The target is the bacterial ribosomal RNA large subunit methyltransferase H: MKIKIIALGKIKEKFLKEGIDEFMKRLTSYASLEIIELPAIEIKDENLTAKTLDLEGEKILSHIKPQSFVITMEIKGKMFSSEEFAEKIEELTNDGVSEIIFVIGSSCGISPIVSNRANLKMSMSKMTFLHQFARLILVEQIYRAFKIIKNETYHK

The starting design is a 73-residue minibinder: QSSGRSREELRRSFERAESYLRYMIEEALDELERILEADEFDEEEFNEALRDLDILGRILSGMRKFYRRIMSQ

This is the structural model for those sequences.
Amino acid sequence: MKIKIIALGKIKEKFLKEGIDEFMKRLTSYASLEIIELPAIEIKDENLTAKTLDLEGEKILSHIKPQSFVITMEIKGKMFSSEEFAEKIEELTNDGVSEIIFVIGSSCGISPIVSNRANLKMSMSKMTFLHQFARLILVEQIYRAFKIIKNETYHK
Amino acid sequence: QSSGRSREELRRSFERAESYLRYMIEEALDELERILEADEFDEEEFNEALRDLDILGRILSGMRKFYRRIMSQ
Repeated sequence: MKIKIIALGKIKEKFLKEGIDEFMKRLTSYASLEIIELPAIEIKDENLTAKTLDLEGEKILSHIKPQSFVITMEIKGKMFSSEEFAEKIEELTNDGVSEIIFVIGSSCGISPIVSNRANLKMSMSKMTFLHQFARLILVEQIYRAFKIIKNETYHK
Repeated sequence: QSSGRSREELRRSFERAESYLRYMIEEALDELERILEADEFDEEEFNEALRDLDILGRILSGMRKFYRRIMSQ
């Protein structure tokens, strides 16, 4: 199973980078995980939000193959418990899915063209996390999912 | 980052992230308690739980410093 995370912008804070790197290191025992950082388009005027989402959406889609299973992280997506998330990943593996792609949008959200491409829309919270924190949380949740799948200590 | 609602959204986002980290820290502490109360001490599990607390604590500390910096102008 190959897992990709497409995220917009760089992680600027050392404490976030260290946290992400730690869970990424732990994940090497379970899966091939890659984070694809795309440049975030700076919004100088809130009236340009729709244009920014369109440009970002096209860039995101250019990194997605037709056969990949795409999960978008959206406030209105389905909320999963850690157990339900682990079950979903295992189900996709058993169904022969070779690549799962998670998409974390910018502060402006996710373009409709990317949301429409999604096979599944997930939510980490009913309210928005800061973009950089969302990446850390997602990487940790993926690690937790594999610990659950392997029935290993970490998750109660 | 550019409006007054943006500051309230930032505060709420920080509170959620902090709550999530505190939950994970509580899980690690509960795990340490279980390991210490077990009939047989598992040193590998104990060291893993300590590592979890170390990384989570550093993340929480960094997050609090970051929040104070951006809110204090």

The site on the target centres on a hydrophobic patch that includes Phe15, Phe133, Leu136 and Ile137. Beside it runs a loop carrying Met127, Phe129 and Leu130, and charged residues such as Glu13, Arg26, Glu140 and Lys147 lie around it. The binder meets this surface with two helices. Every structure and binding outcome here is a computed prediction, and none comes from an assay. Each round tries swaps on the reference, the best design so far.

What does R51Q do on the binder's second helix? It is predicted to leave binding about the same. Arg51 sits near the like charge of the target's Arg26, whereas glutamine hydrogen-bonds to the target's Glu22. Relieving that apparent repulsion earns little, and the starting design remains the reference.

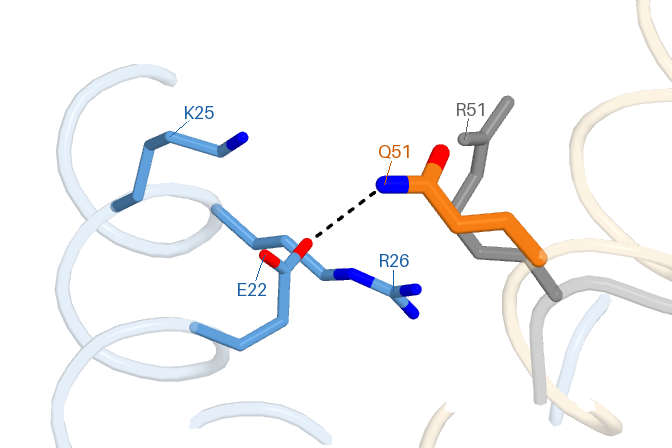
R51Q beside target Glu22, Lys25 and Arg26, with the old side chain gray, the new one orange and target residues blue. Only one of the repeated predictions is pictured each time, with dashes for its possible hydrogen bonds; only those that persist from model to model count as bonds in the text.

How about E45A, on the same helix? Predicted binding hardly moves. Glu45 only grazes the target's Thr153, and alanine makes no lasting contact. Although binder Glu48 gains a hydrogen bond to target Tyr143, the swap is set aside.

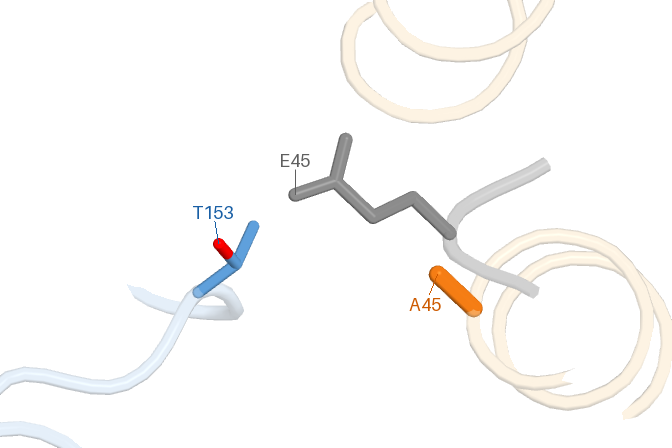
E45A near target Thr153.

What happens with A17F, on the first helix? This swap is predicted to boost binding greatly. Alanine rests against the target's Phe129 and Phe133, while phenylalanine reaches its Leu16, Phe133, Leu136 and Ile137. The ring probably fills hydrophobic space that a methyl group leaves empty, outweighing the lost hydrogen bond from binder Tyr20 to target Gln141. This becomes the reference.

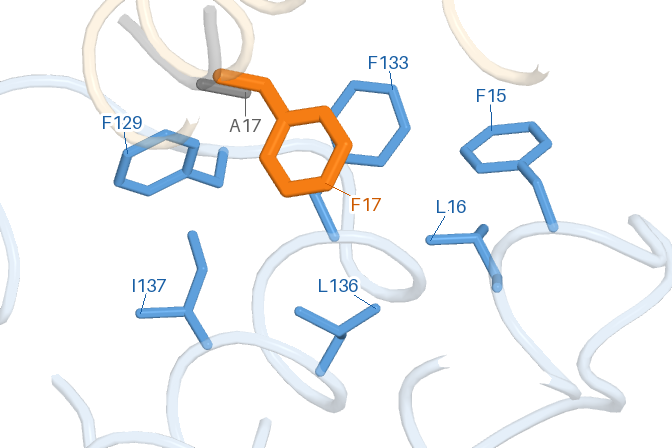
A17F among target Leu16, Phe129, Phe133, Leu136 and Ile137.

Where does F14W+E48D+R69S take us? The combination is predicted to diminish binding sharply and is dropped. Phe14 lies against the target's Leu130 and Phe133, but tryptophan only skims Phe133. Asp48 loses the faint contacts of Glu48, and Ser69 gives up the salt bridge to target Glu13. Lost packing and lost charge pairing could both contribute.

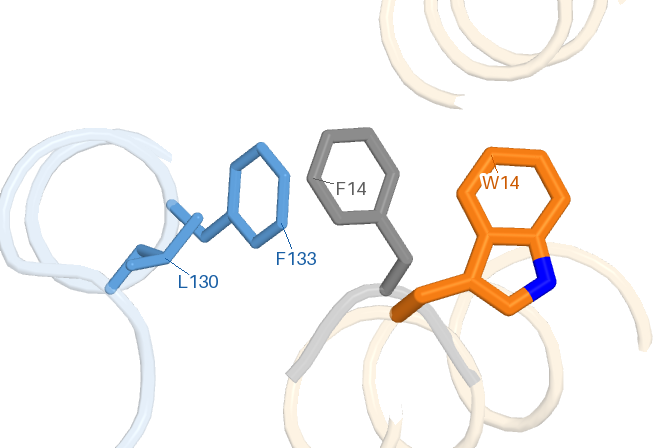
F14W beside target Leu130 and Phe133.

And R5T+A28Y+D52T? These swaps are predicted to diminish binding, so the reference stands. Thr5 loses a marginal contact, and Tyr28 gives up alanine's fit against target His155. Thr52 meets target Phe23 and hydrogen-bonds to target Arg26, but lacks aspartate's salt bridge to that arginine and its hold on His155. The missing charge is one plausible cause among several.

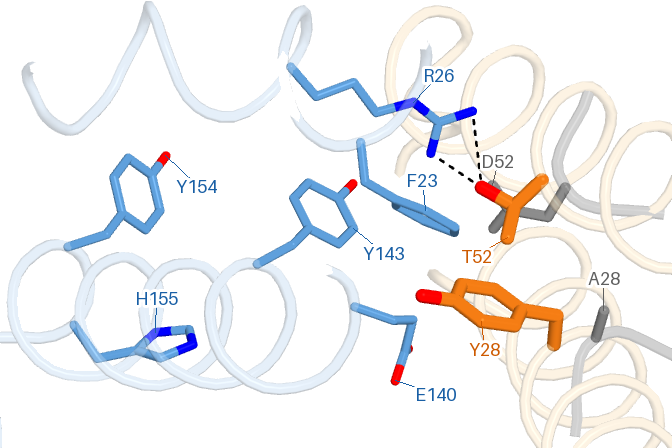
D52T and A28Y with target Phe23, Arg26, Glu140, Tyr143 and His155.

What should we expect from F17A+M63L+F66L? Together they are predicted to diminish binding severely and are discarded. Both leucines keep their predecessors' partners, target Phe15 for position 63 and target Glu13 and Phe15 for position 66. Ala17, however, retains only target Phe133. Given what the ring achieves on its own, its removal is the likeliest cause.

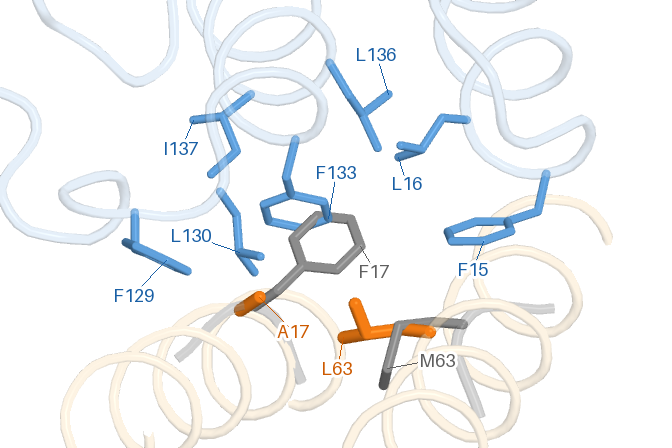
F17A and M63L with target Phe15, Leu16, Phe133, Leu136 and Ile137.

Does I59V change anything? No real shift in binding is predicted, and the reference stays. Isoleucine contacts the target's Gly19 and Leu136, while the shorter valine meets its Phe15, apparently an even exchange of hydrophobic partners.

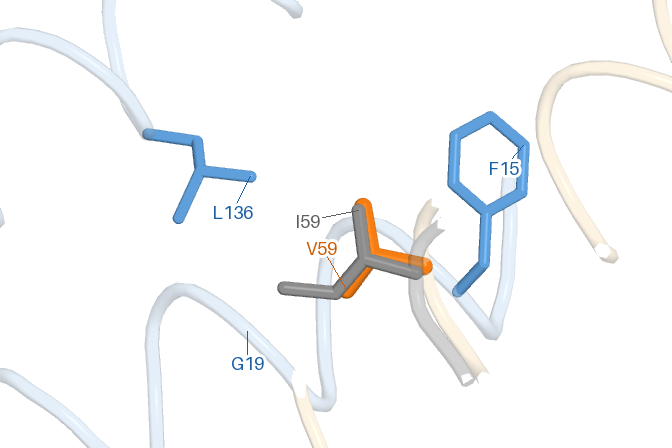
I59V near target Phe15, Gly19 and Leu136.

What about A28I? It is predicted to diminish binding and is not kept. Both side chains touch target His155, but the salt bridge from binder Arg58 to target Glu18 disappears, as it does in the design containing Tyr28. Extra bulk here may nudge the helices out of position, though the local contacts do not show why.

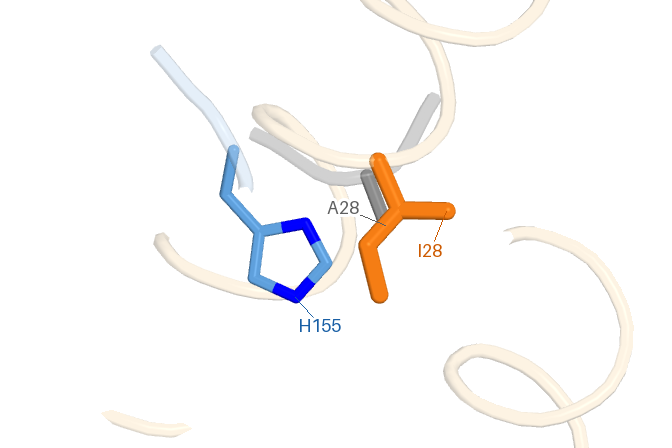
A28I beside target His155.

How does R16L+M24R+M63L fare? This set is predicted to boost binding and becomes the reference. Binder Leu16 keeps arginine's contacts with target Met127 and Phe129, while giving up a hydrogen bond to the loop's backbone. Arg24 still lies against target Glu140, now forming a salt bridge with it and a hydrogen bond to target Ser82. Leu63 adds target Phe133 to its contact with Phe15. Each suits its surroundings chemically, but the credit cannot be divided.

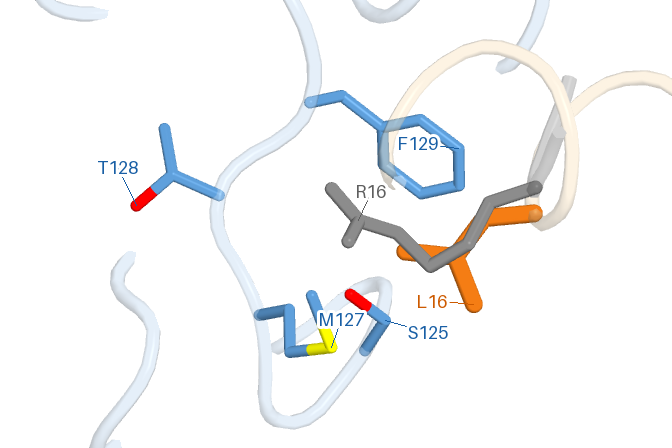
R16L beside target Ser125, Met127, Thr128 and Phe129.

What comes of R5H+L10I+F17Y? Predicted binding holds level, and the reference is unchanged. His5 preserves a contact with target Leu130, and Ile10 meets that residue more fully than leucine does. Tyr17 keeps the target's Phe133 and Ile137 but exchanges its Leu16 and Leu136 for Phe129. A similar ring seems acceptable, at least in this company.

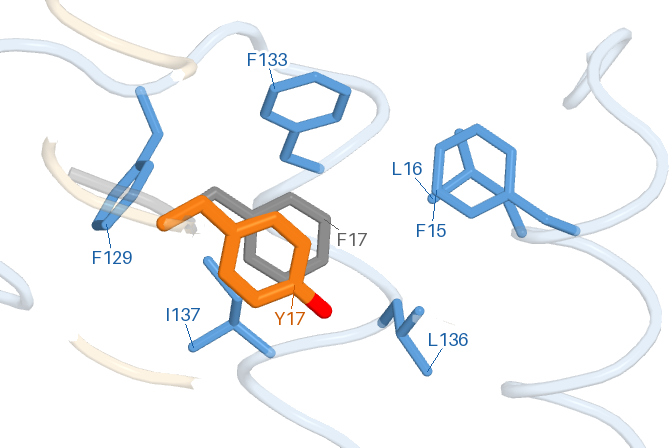
F17Y among target Leu16, Phe129, Phe133, Leu136 and Ile137.

And if we make S13Q+F17W+R51G? The three are predicted to diminish binding and go no further. Gln13 moves serine's backbone hydrogen bond from target Leu130 to Thr128, and Gly51 loses a backbone hydrogen bond to target Arg26. Trp17 contacts the target's Phe129 and Ile137 but leaves its Leu16, Phe133 and Leu136. The larger ring may fit poorly, although it is not tested alone.

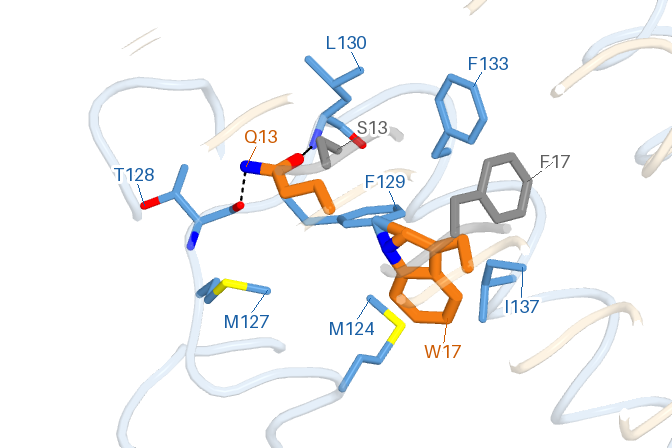
F17W and S13Q with target Thr128, Phe129, Leu130, Phe133 and Ile137.

What is the effect of E48S? Binding is predicted to stay much as it is. Glutamate leans against target Lys147, and serine hydrogen-bonds to it instead. Either polar residue seems to serve, and the reference keeps glutamate.

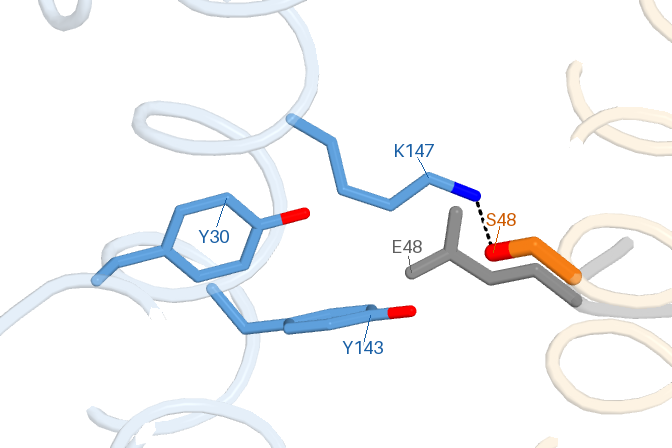
E48S near target Tyr30, Tyr143 and Lys147.

Where does L10F+R51G+I59V land? It is predicted to boost binding, giving a new reference. Phe10 settles against target Leu130, which leucine only brushes. Gly51 largely lets go of target Arg26, while binder Glu48 and Ile55 pick it up. Val59 keeps the target's Phe15 and Leu136 but loses its Gly19 and Phe23, and binder Glu31 gains a salt bridge to target Lys147. Since I59V alone is neutral on an earlier reference, the other swaps or the combination probably matter more.

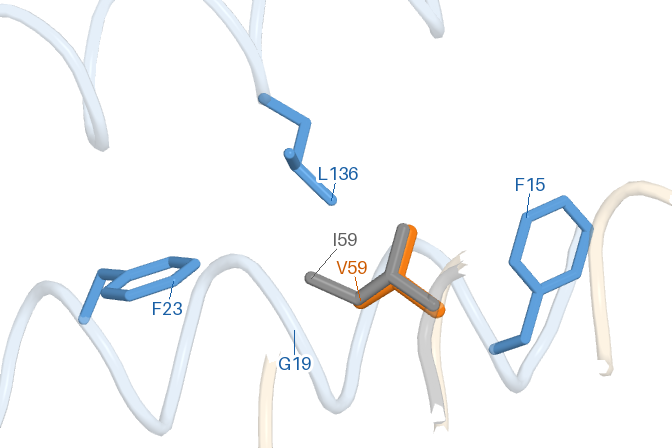
I59V with target Phe15, Gly19, Phe23 and Leu136.

What does S13Q do by itself? It is predicted to make little difference and is left out. Glutamine keeps serine's hydrogen bond to the backbone of target Leu130 and adds one to Thr128, while its packing shifts from Phe133 to Phe129 and Leu130. This tolerance, together with Gly51's presence in the reference, points toward tryptophan as the trouble in S13Q+F17W+R51G.

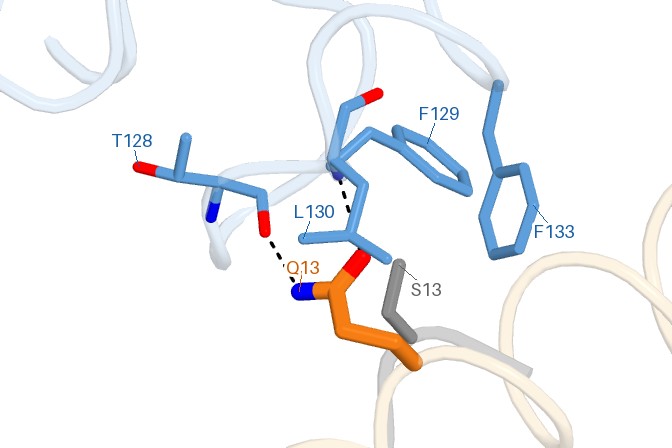
S13Q with target Thr128, Phe129, Leu130 and Phe133.

How about D30A+E48S+A49L? The prediction for binding is essentially flat, so none is adopted. Position 30 stays clear of the target, Ser48 trades a hydrogen bond to target Tyr30 for one to Lys147, and Leu49 just reaches that lysine. Binder Glu45 takes over Glu31's salt bridge to it, suggesting that its partners are interchangeable.

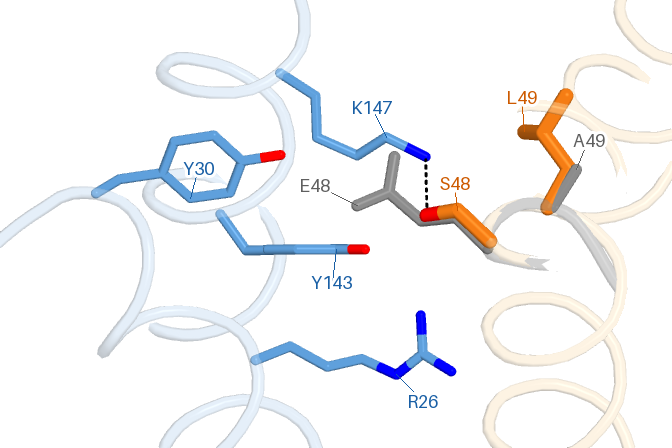
E48S and A49L near target Arg26, Tyr30, Tyr143 and Lys147.

And A49L alone? Binding is again predicted to be about unchanged, and the reference holds. Alanine makes no consistent contact, and leucine only skirts the target's Lys147 and Tyr154, probably too lightly to help. The salt bridge to Lys147 passes from binder Glu31 to Glu48.

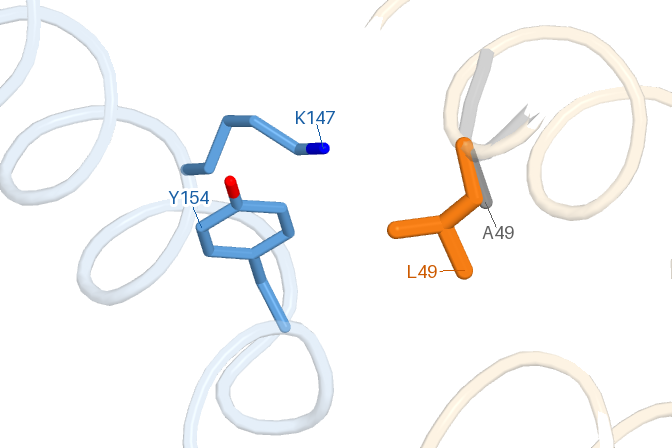
A49L near target Lys147 and Tyr154.

What follows from E48Y+V59F+L63F? These swaps are predicted to diminish binding greatly and are rejected. Tyr48 lies along target Arg26 but loses the hydrogen bond to target Tyr30. Phe59 keeps target Leu136 and Phe63 keeps target Phe133, yet both lose Phe15. Binder Ser13 also loses its hydrogen bond to the loop, so the added rings may be crowding the interface apart.

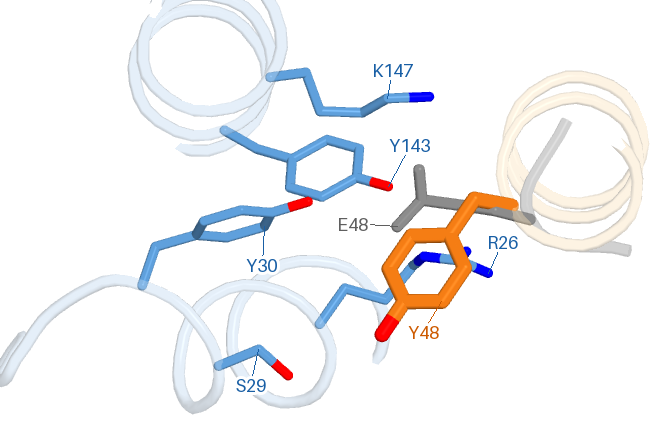
E48Y with target Arg26, Ser29, Tyr30, Tyr143 and Lys147.

The best design overall carries A17F, R16L+M24R+M63L and L10F+R51G+I59V. It has a confidently modelled interface and is predicted to bind far better than the start: QSSGRSREEFRRSFELFESYLRYRIEEALDELERILEADEFDEEEFNEALGDLDILGRVLSGLRKFYRRIMSQ

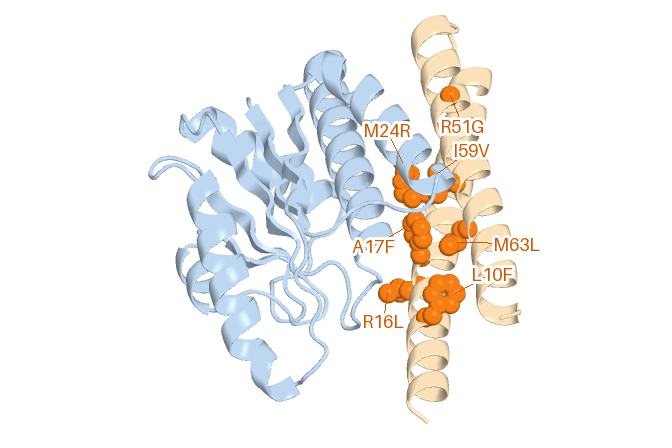
The final complex, with the target pale blue, the binder pale orange and side chains that differ from the start as orange spheres.

So what does this target want? The predictions most clearly favor phenylalanine at binder position 17, against the target's Leu16, Phe133, Leu136 and Ile137, with tyrosine apparently tolerated. Around it they favor aliphatic side chains at 59 and 63, joined by Phe66, to cover target Phe15. Along the target's loop, the best design uses hydrophobic residues at 10 and 16, and serine or glutamine at 13 can bond to the backbone.

At the edges, the predictions favor complementary polar groups. Binder Tyr20 and Arg24 engage target Glu140, binder Glu27 pairs with Arg144, Asp52 with Arg26 and Lys147, and Arg69 with Glu13, though none of these pairings is tested alone. Swaps at 30, 45 and 49, and serine at 48, offer little.

The predictions argue against alanine at 17 and bulk at 28. Less certainly, because the evidence comes from combined swaps, they disfavor tryptophan at 14 or 17, rings at 59 and 63 together, and removing the charges at 52 or 69.